User: The target is a response regulatory domain-containing protein from Bradyrhizobium: MADGLSVFLVEDEALIRMMIADMVEELGHHVVAEADNVRDASAFAMTAQYDLAILDINLMGVYVDPVADLIERRGKPFLFATGYGPELLPSLLRRRPILRKPIAMDQLKAMIDSMFPERSAKVPS

The starting nanobody, numbered sequentially like the target, is: QLQLVESGGGLVQAGGSMRLSCAASRNPNFGFVGWHRQAPGKQRELVAKIFSGKTTYADSVKGRFTISRDNTKNTVYLQMNSLKVEDTAVYYCDALPGENWSAYWGQGTQVTVSS

Modelled complex:
Amino acid sequence: MADGLSVFLVEDEALIRMMIADMVEELGHHVVAEADNVRDASAFAMTAQYDLAILDINLMGVYVDPVADLIERRGKPFLFATGYGPELLPSLLRRRPILRKPIAMDQLKAMIDSMFPERSAKVPS
Amino acid sequence: QLQLVESGGGLVQAGGSMRLSCAASRNPNFGFVGWHRQAPGKQRELVAKIFSGKTTYADSVKGRFTISRDNTKNTVYLQMNSLKVEDTAVYYCDALPGENWSAYWGQGTQVTVSS
């Protein structure tokens, strides 16, 4: 189990997407799919093989709720990465894991470790 | 409001050199700065970036291109050597200041490499 988690990343801003992907790889995980719009994100959510999804709350003015629903139906964990507080998306005020941008490396690591406690005990050091 | 303006593009023969400049309207906080390019009919791709003091280059330009910055002039540079026809593209300066991750993109400068 040396390869880390497979991560599906959904973010419409190319610079932010690249930044988060770099952080994921630095933590020893792998970005296996990326989407910058709801259509591609929905397709990957249903069909791609991933352990974790990282979702922006809003993709170019389109809410990510349908994508999150698809991931949830597959029983896969996900977290939100957002520049906005939960009050901007009241339908998403459920107890979902949220990281607020700008995201520090330690914040991302701690969130992933809390979501995957068995795998975090096996991370190479 | 941060604005980024590229300059230095133009026509150059294959094997030649060119230096792009990106002037920022104010000194951005240390964070992500970089260059992307877009050839006709292709997706925008990373060329070079500086993040947390670390430089990263696309494989297609390693050893030929060098990114640098001069914080006293609010300017980011891309030195392009041994240019190939495949380097023909619109080059965009880009920045993601560390304080709020608001992405800024320049308007682009055309680089055309003739054989």

All structures and outcomes here come from computation, not from an assay.

W101M replaces the binder's CDR3 Trp101, which lies against target Ile16, Met19, Ile20, Met23, Lys101, Pro102 and Ile103. Is this mutant going to bind worse?

Expert: Yes, it is predicted to bind worse, and it has no reliable bound position. Methionine is hydrophobic, but probably too slender to cover the patch that the broad indole ring spans.

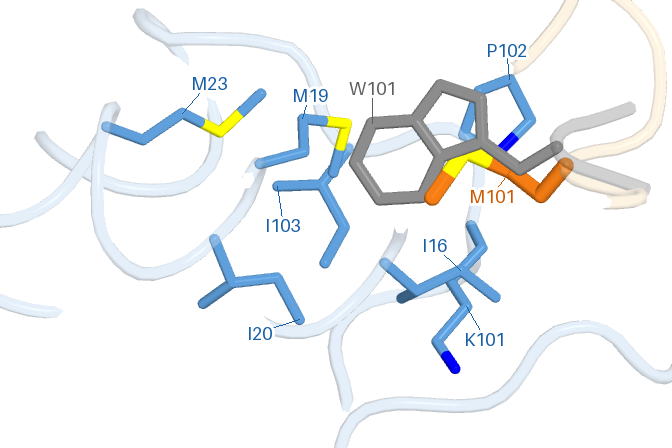
W101M, with the old side chain gray, the new one orange, and target residues including Ile16, Met19 and Pro102 blue. Dashes in these pictures mark polar contacts in a single prediction; the text counts only contacts that most of the models share.

User: Would W101S, at the same patch, make binding worse or better?

Expert: Worse, by prediction, with no dependable placement. Small, polar serine presumably leaves most of that nonpolar surface uncovered.

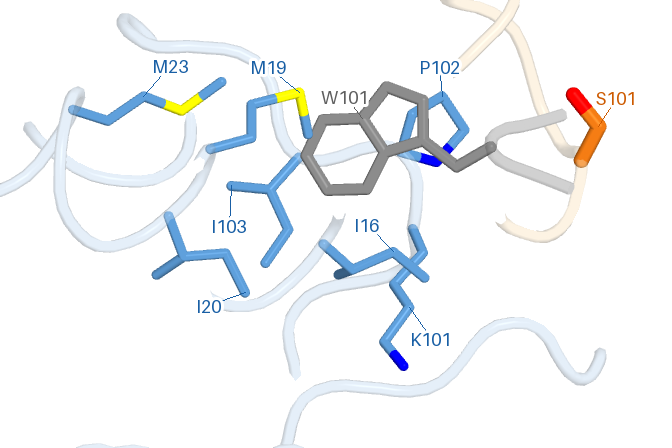
W101S beside target Ile16, Ile20 and Met23.

User: Binder Asp94, in CDR3, touches target Leu15. How does D94Q change affinity?

Expert: It lowers the predicted affinity, and the docking is uncertain. Glutamine is longer and uncharged, but the Leu15 contact does not reveal which difference matters.

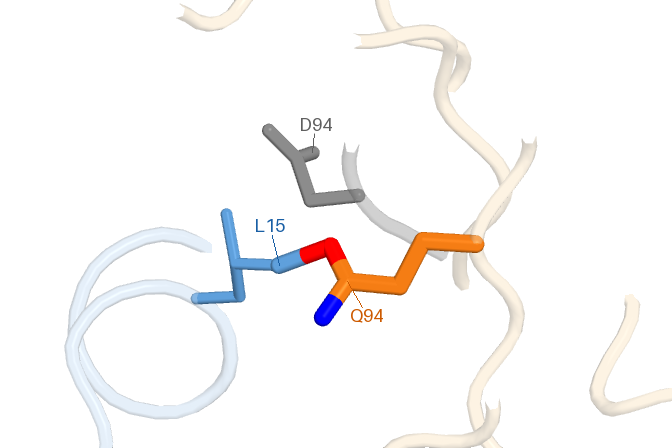
D94Q beside target Leu15.

User: W101G/Y104D removes the binder's Trp101 ring and replaces CDR3 Tyr104, which grazes target Leu15. Is it expected to keep, gain or lose binding?

Expert: It is expected to lose binding, and no clear complex emerges. Losing the ring could be enough, given the single replacements there, so the effect of Asp104 is unknown.

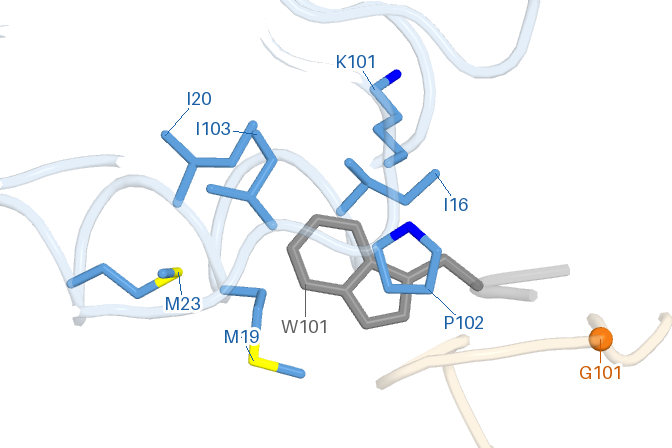
W101G overlaid on the baseline pose, near target Met19, Ile20 and Ile103.

User: Binder Leu96, in CDR3, rests against target Leu15, Ile16 and Met19. Is L96M going to bind worse?

Expert: Yes, worse in the prediction, without a trustworthy pose. A longer, more flexible side chain may fit this stretch of helix less well than a compact, branched one.

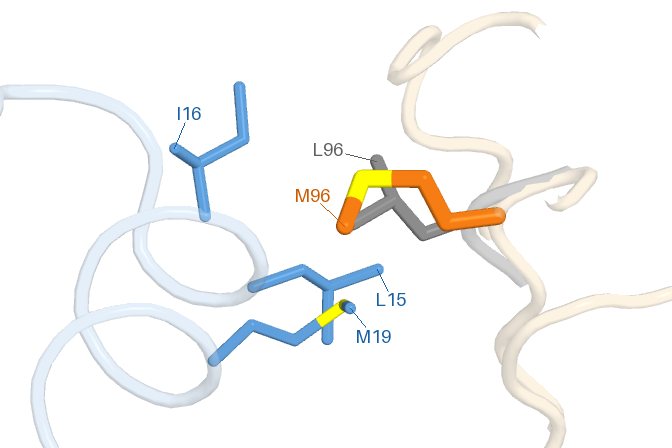
L96M among target Leu15, Ile16 and Met19.

User: F32V/W101M pairs the earlier methionine replacement with a change to CDR1 Phe32, which contacts target Leu15, Met18 and Met19. Would binding be worse or better?

Expert: Worse, as modelled, and the new contacts cannot be assigned. W101M is unfavorable alone, so this says little about valine at binder position 32.

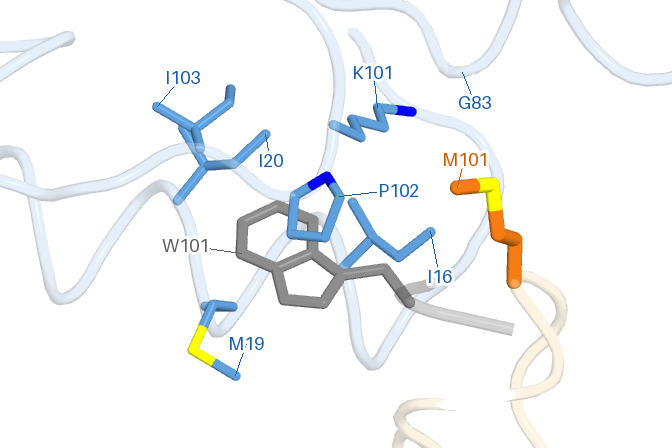
W101M overlaid on the baseline pose, near target Ile16, Gly83 and Pro102.

User: In CDR3, Asp94 touches target Leu15, while Ala95 only brushes it. How does D94N/A95Y change affinity?

Expert: Predicted affinity falls, and the binder finds no convincing position. Asparagine, like glutamine earlier, removes a charge that may matter, but the bulky tyrosine could also crowd the base of the loop.

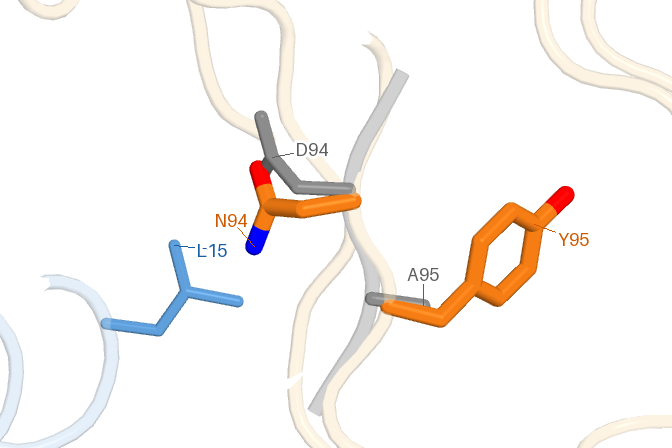
D94N/A95Y overlaid on the baseline pose, beside target Leu15.

User: K49R/W101V changes the binder's Trp101 and its CDR2 Lys49, which touches target Met18 and forms a salt bridge with target Asp22. Should it keep, gain or lose binding?

Expert: It is predicted to lose binding, with no reliable arrangement. Arginine preserves the charge, so the much smaller valine is the likelier cause, though the two are not separated.

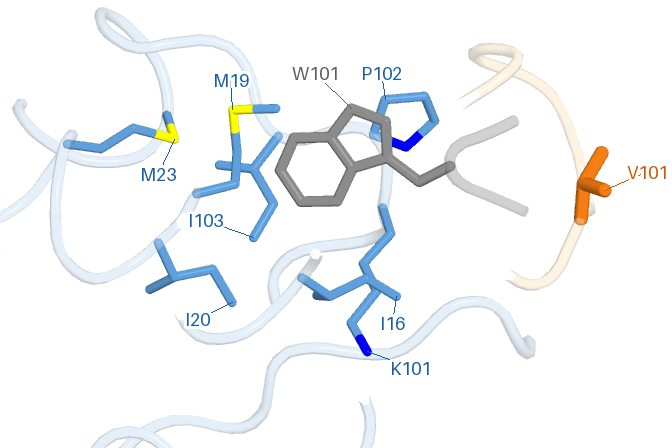
W101V overlaid on the baseline pose, near target Ile16, Met23 and Ile103.

User: W101R puts another large side chain on the patch that binder Trp101 covers. Is it going to bind worse?

Expert: Yes, computed binding is worse and the placement is doubtful. Size alone seems insufficient: a positive charge probably suits neither the hydrophobic surface nor the nearby target Lys101. The starting design remains the baseline.

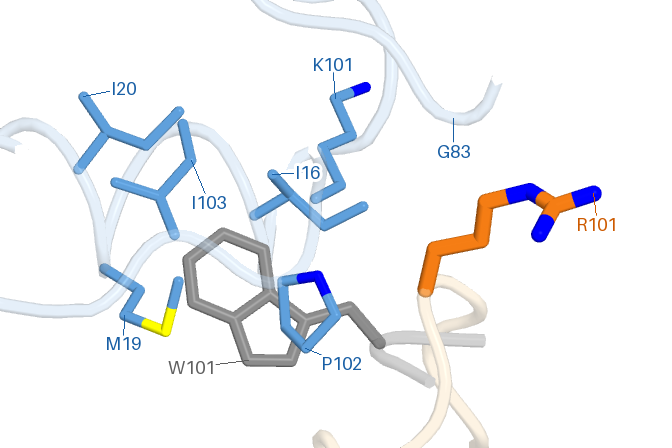
W101R near target Ile16, Met19 and Lys101.

User: CDR2 Ser52 has no lasting target contact, and CDR3 Gly98 skims target Pro102. Would S52R/G98E make binding worse or better?

Expert: Better, by prediction, and this mutant becomes the baseline. Arg52 lies against target Glu26 and forms a salt bridge with it, while Glu98 still only skims Pro102. Binder His36 gains contact with target Met18, and binder Phe32 loses target Met19. The new charge pair is the plausible reason, although the replacements arrive together.

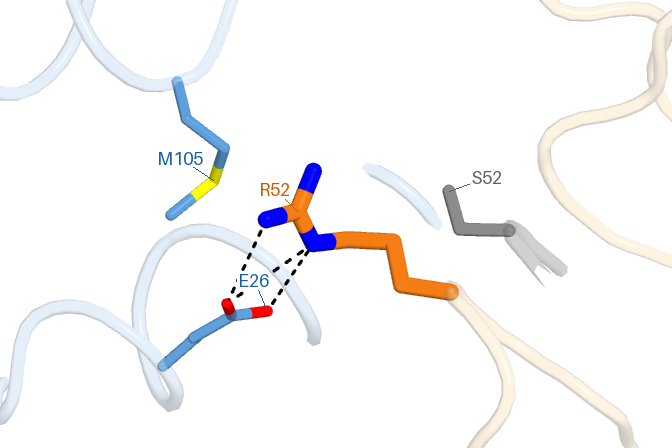
S52R with target Glu26 and Met105.

User: Binder Lys49 pairs with target Asp22, and CDR3 Asn100 lightly touches target Pro102. How does K49F/N100G change affinity?

Expert: It sharply lowers predicted affinity, leaving no credible pose. Phenylalanine cannot make the salt bridge, and glycine may loosen the loop beside binder Trp101. Either could contribute.

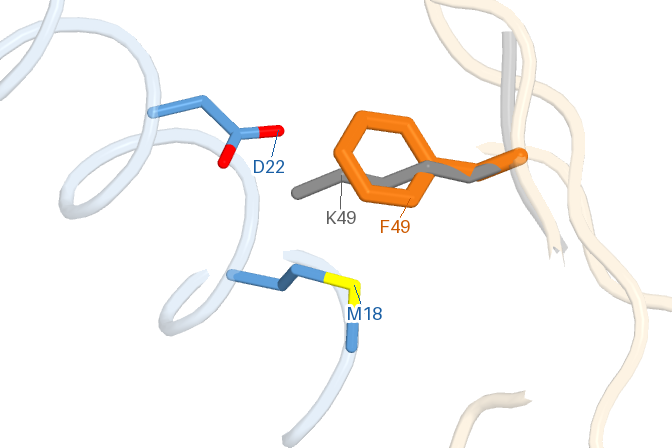
K49F overlaid on the baseline pose, beside target Met18 and Asp22.

User: Binder Arg52 pairs with target Glu26, and CDR3 Ala103 sits against target Glu13 and Leu15. Is R52Y/A103Y expected to keep, gain or lose binding?

Expert: It is expected to lose a great deal, and its bound geometry is unresolved. One tyrosine gives up the charge pair, while the other may be too large for the space alanine occupies.

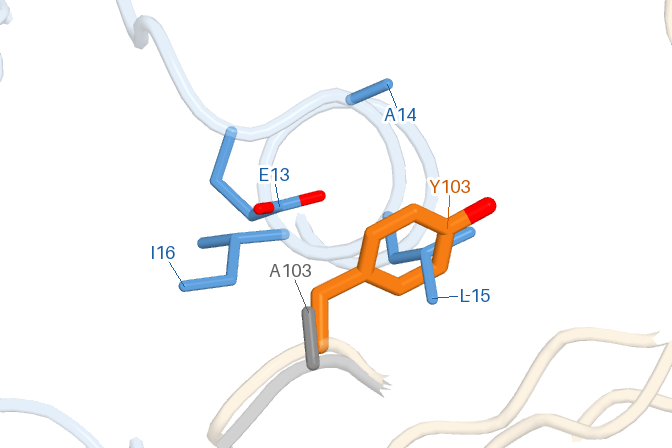
A103Y overlaid on the baseline pose, near target Glu13, Ala14, Leu15 and Ile16.

User: CDR1 Gly31 just reaches target Met19, and CDR3 Tyr104 grazes target Leu15. Is G31R/Y104E going to bind worse?

Expert: Yes, far worse in the prediction, with no dependable complex. Such marginal contacts do not explain the loss. The glycine or the tyrosine might instead support the shape of its loop.

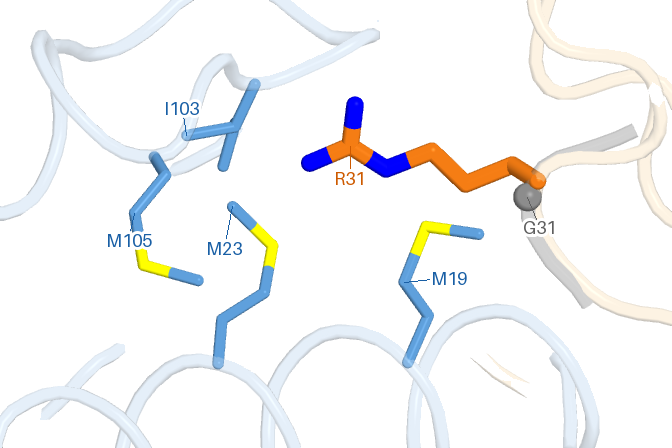
G31R near target Met19, Met23, Ile103 and Met105.

User: Binder Phe32 now contacts target Leu15 and Met18. Would F32L make binding worse or better?

Expert: Better, as modelled, so Leu32 joins the baseline. It contacts target Met18 and Met19, while binder His36 loses its contact with Met18. Leucine stays hydrophobic and may settle against this helix more easily than a rigid ring.

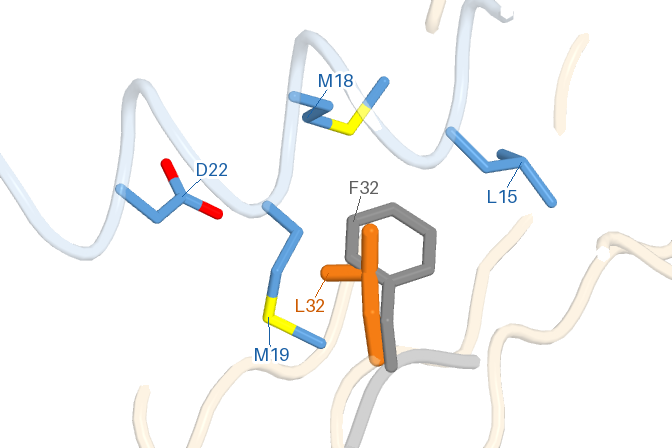
F32L with target Leu15, Met18, Met19 and Asp22.

User: In this baseline, binder Arg52 touches target Met105 as well as bridging to target Glu26. How does R52G change affinity?

Expert: It lowers the predicted affinity, so arginine stays. Glycine makes no sustained contact with the target. This single replacement isolates the value of Arg52, probably through its reach and positive charge.

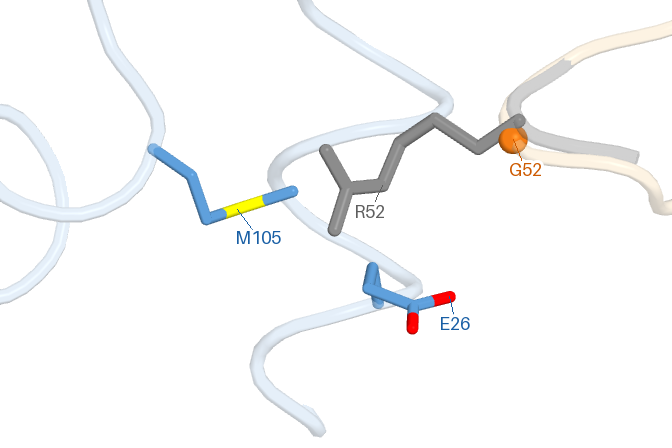
R52G with target Glu26 and Met105.

User: Binder Leu96 contacts target Leu15, Ile16 and Met19, and binder Glu98 brushes target Pro102. Should L96V/E98A keep, gain or lose binding?

Expert: It is predicted to gain binding, and both replacements enter the baseline. Val96 keeps the same partners, and Ala98 still only brushes Pro102. Framework Trp105 gains a hydrogen bond to target Glu13, while binder Leu32 loses its packing against target Met18, as does binder Arg52 against target Glu26. Smaller side chains may let CDR3 seat better, but neither replacement can take the credit alone.

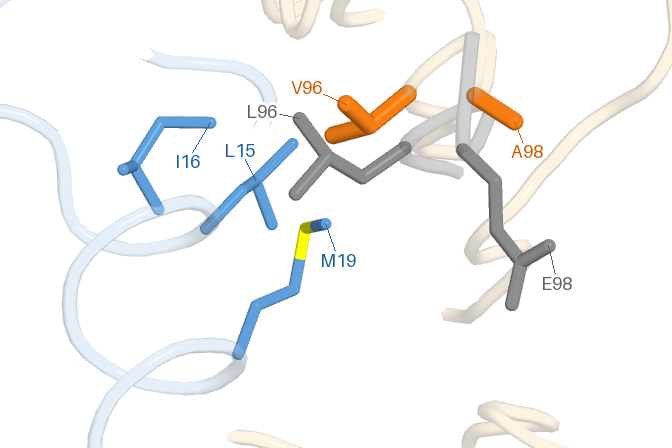
L96V/E98A with target Leu15, Ile16 and Met19.

User: CDR3 Ser102 makes no persistent target contact. Is S102E going to bind worse?

Expert: No, it is predicted to bind about equally, and the baseline keeps serine. Glutamate does not engage the target either, which probably explains why the added charge matters little.

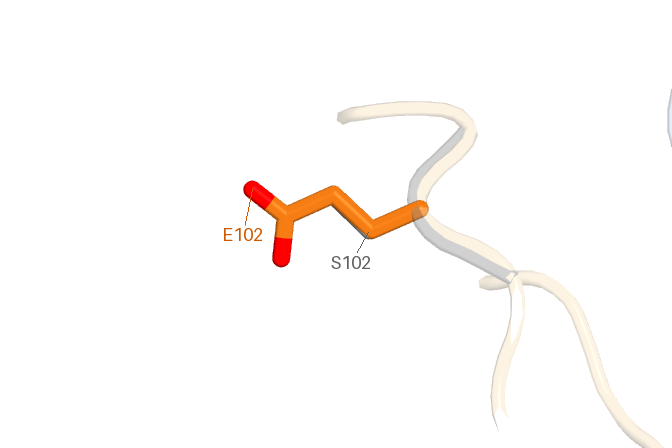
S102E, with no target residue close enough to be drawn.

User: Which design ranks best overall, and what does this target want from a binder?

Expert: The best carries F32L/S52R/L96V/G98A relative to the start, with far better predicted binding and a confidently modelled interface: QLQLVESGGGLVQAGGSMRLSCAASRNPNFGLVGWHRQAPGKQRELVAKIFRGKTTYADSVKGRFTISRDNTKNTVYLQMNSLKVEDTAVYYCDAVPAENWSAYWGQGTQVTVSS

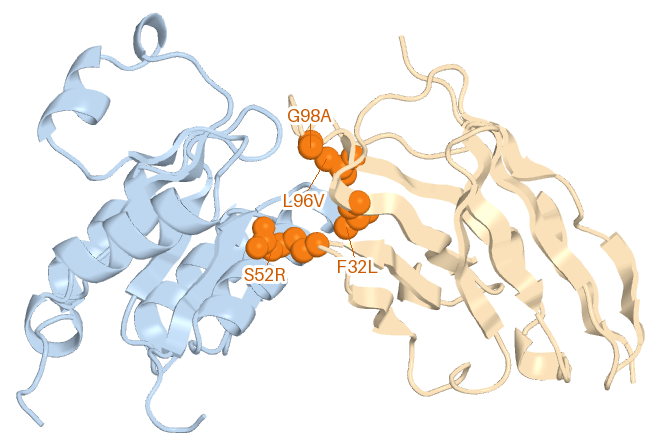
The final complex, with the target pale blue, the binder pale orange and the side chains that differ from the start as orange spheres.

The predictions favor hydrophobic cover of the target helix from Leu15 to Met23. Binder Trp101 spans that helix and the loop around target Pro102, and every mutant lacking it fares worse. Compact, branched side chains suit the neighboring sites: leucine at binder position 32, and valine at 96 alongside Ala98. Binder Phe51, His36 and Leu46 add packing and Trp105 hydrogen-bonds to target Glu13, though none of these is varied.

They also favor positive charges facing the helix's acidic residues, with binder Lys49 at target Asp22 and binder Arg52 at target Glu26, and they favor keeping binder Asp94 beside target Leu15.

In the binder, they disfavor smaller or charged residues at 101 and methionine at 96. On the weaker evidence of paired replacements, they also argue against bulk at 31, 95 and 103, phenylalanine at 49, glycine at 100 and acidic residues at 104.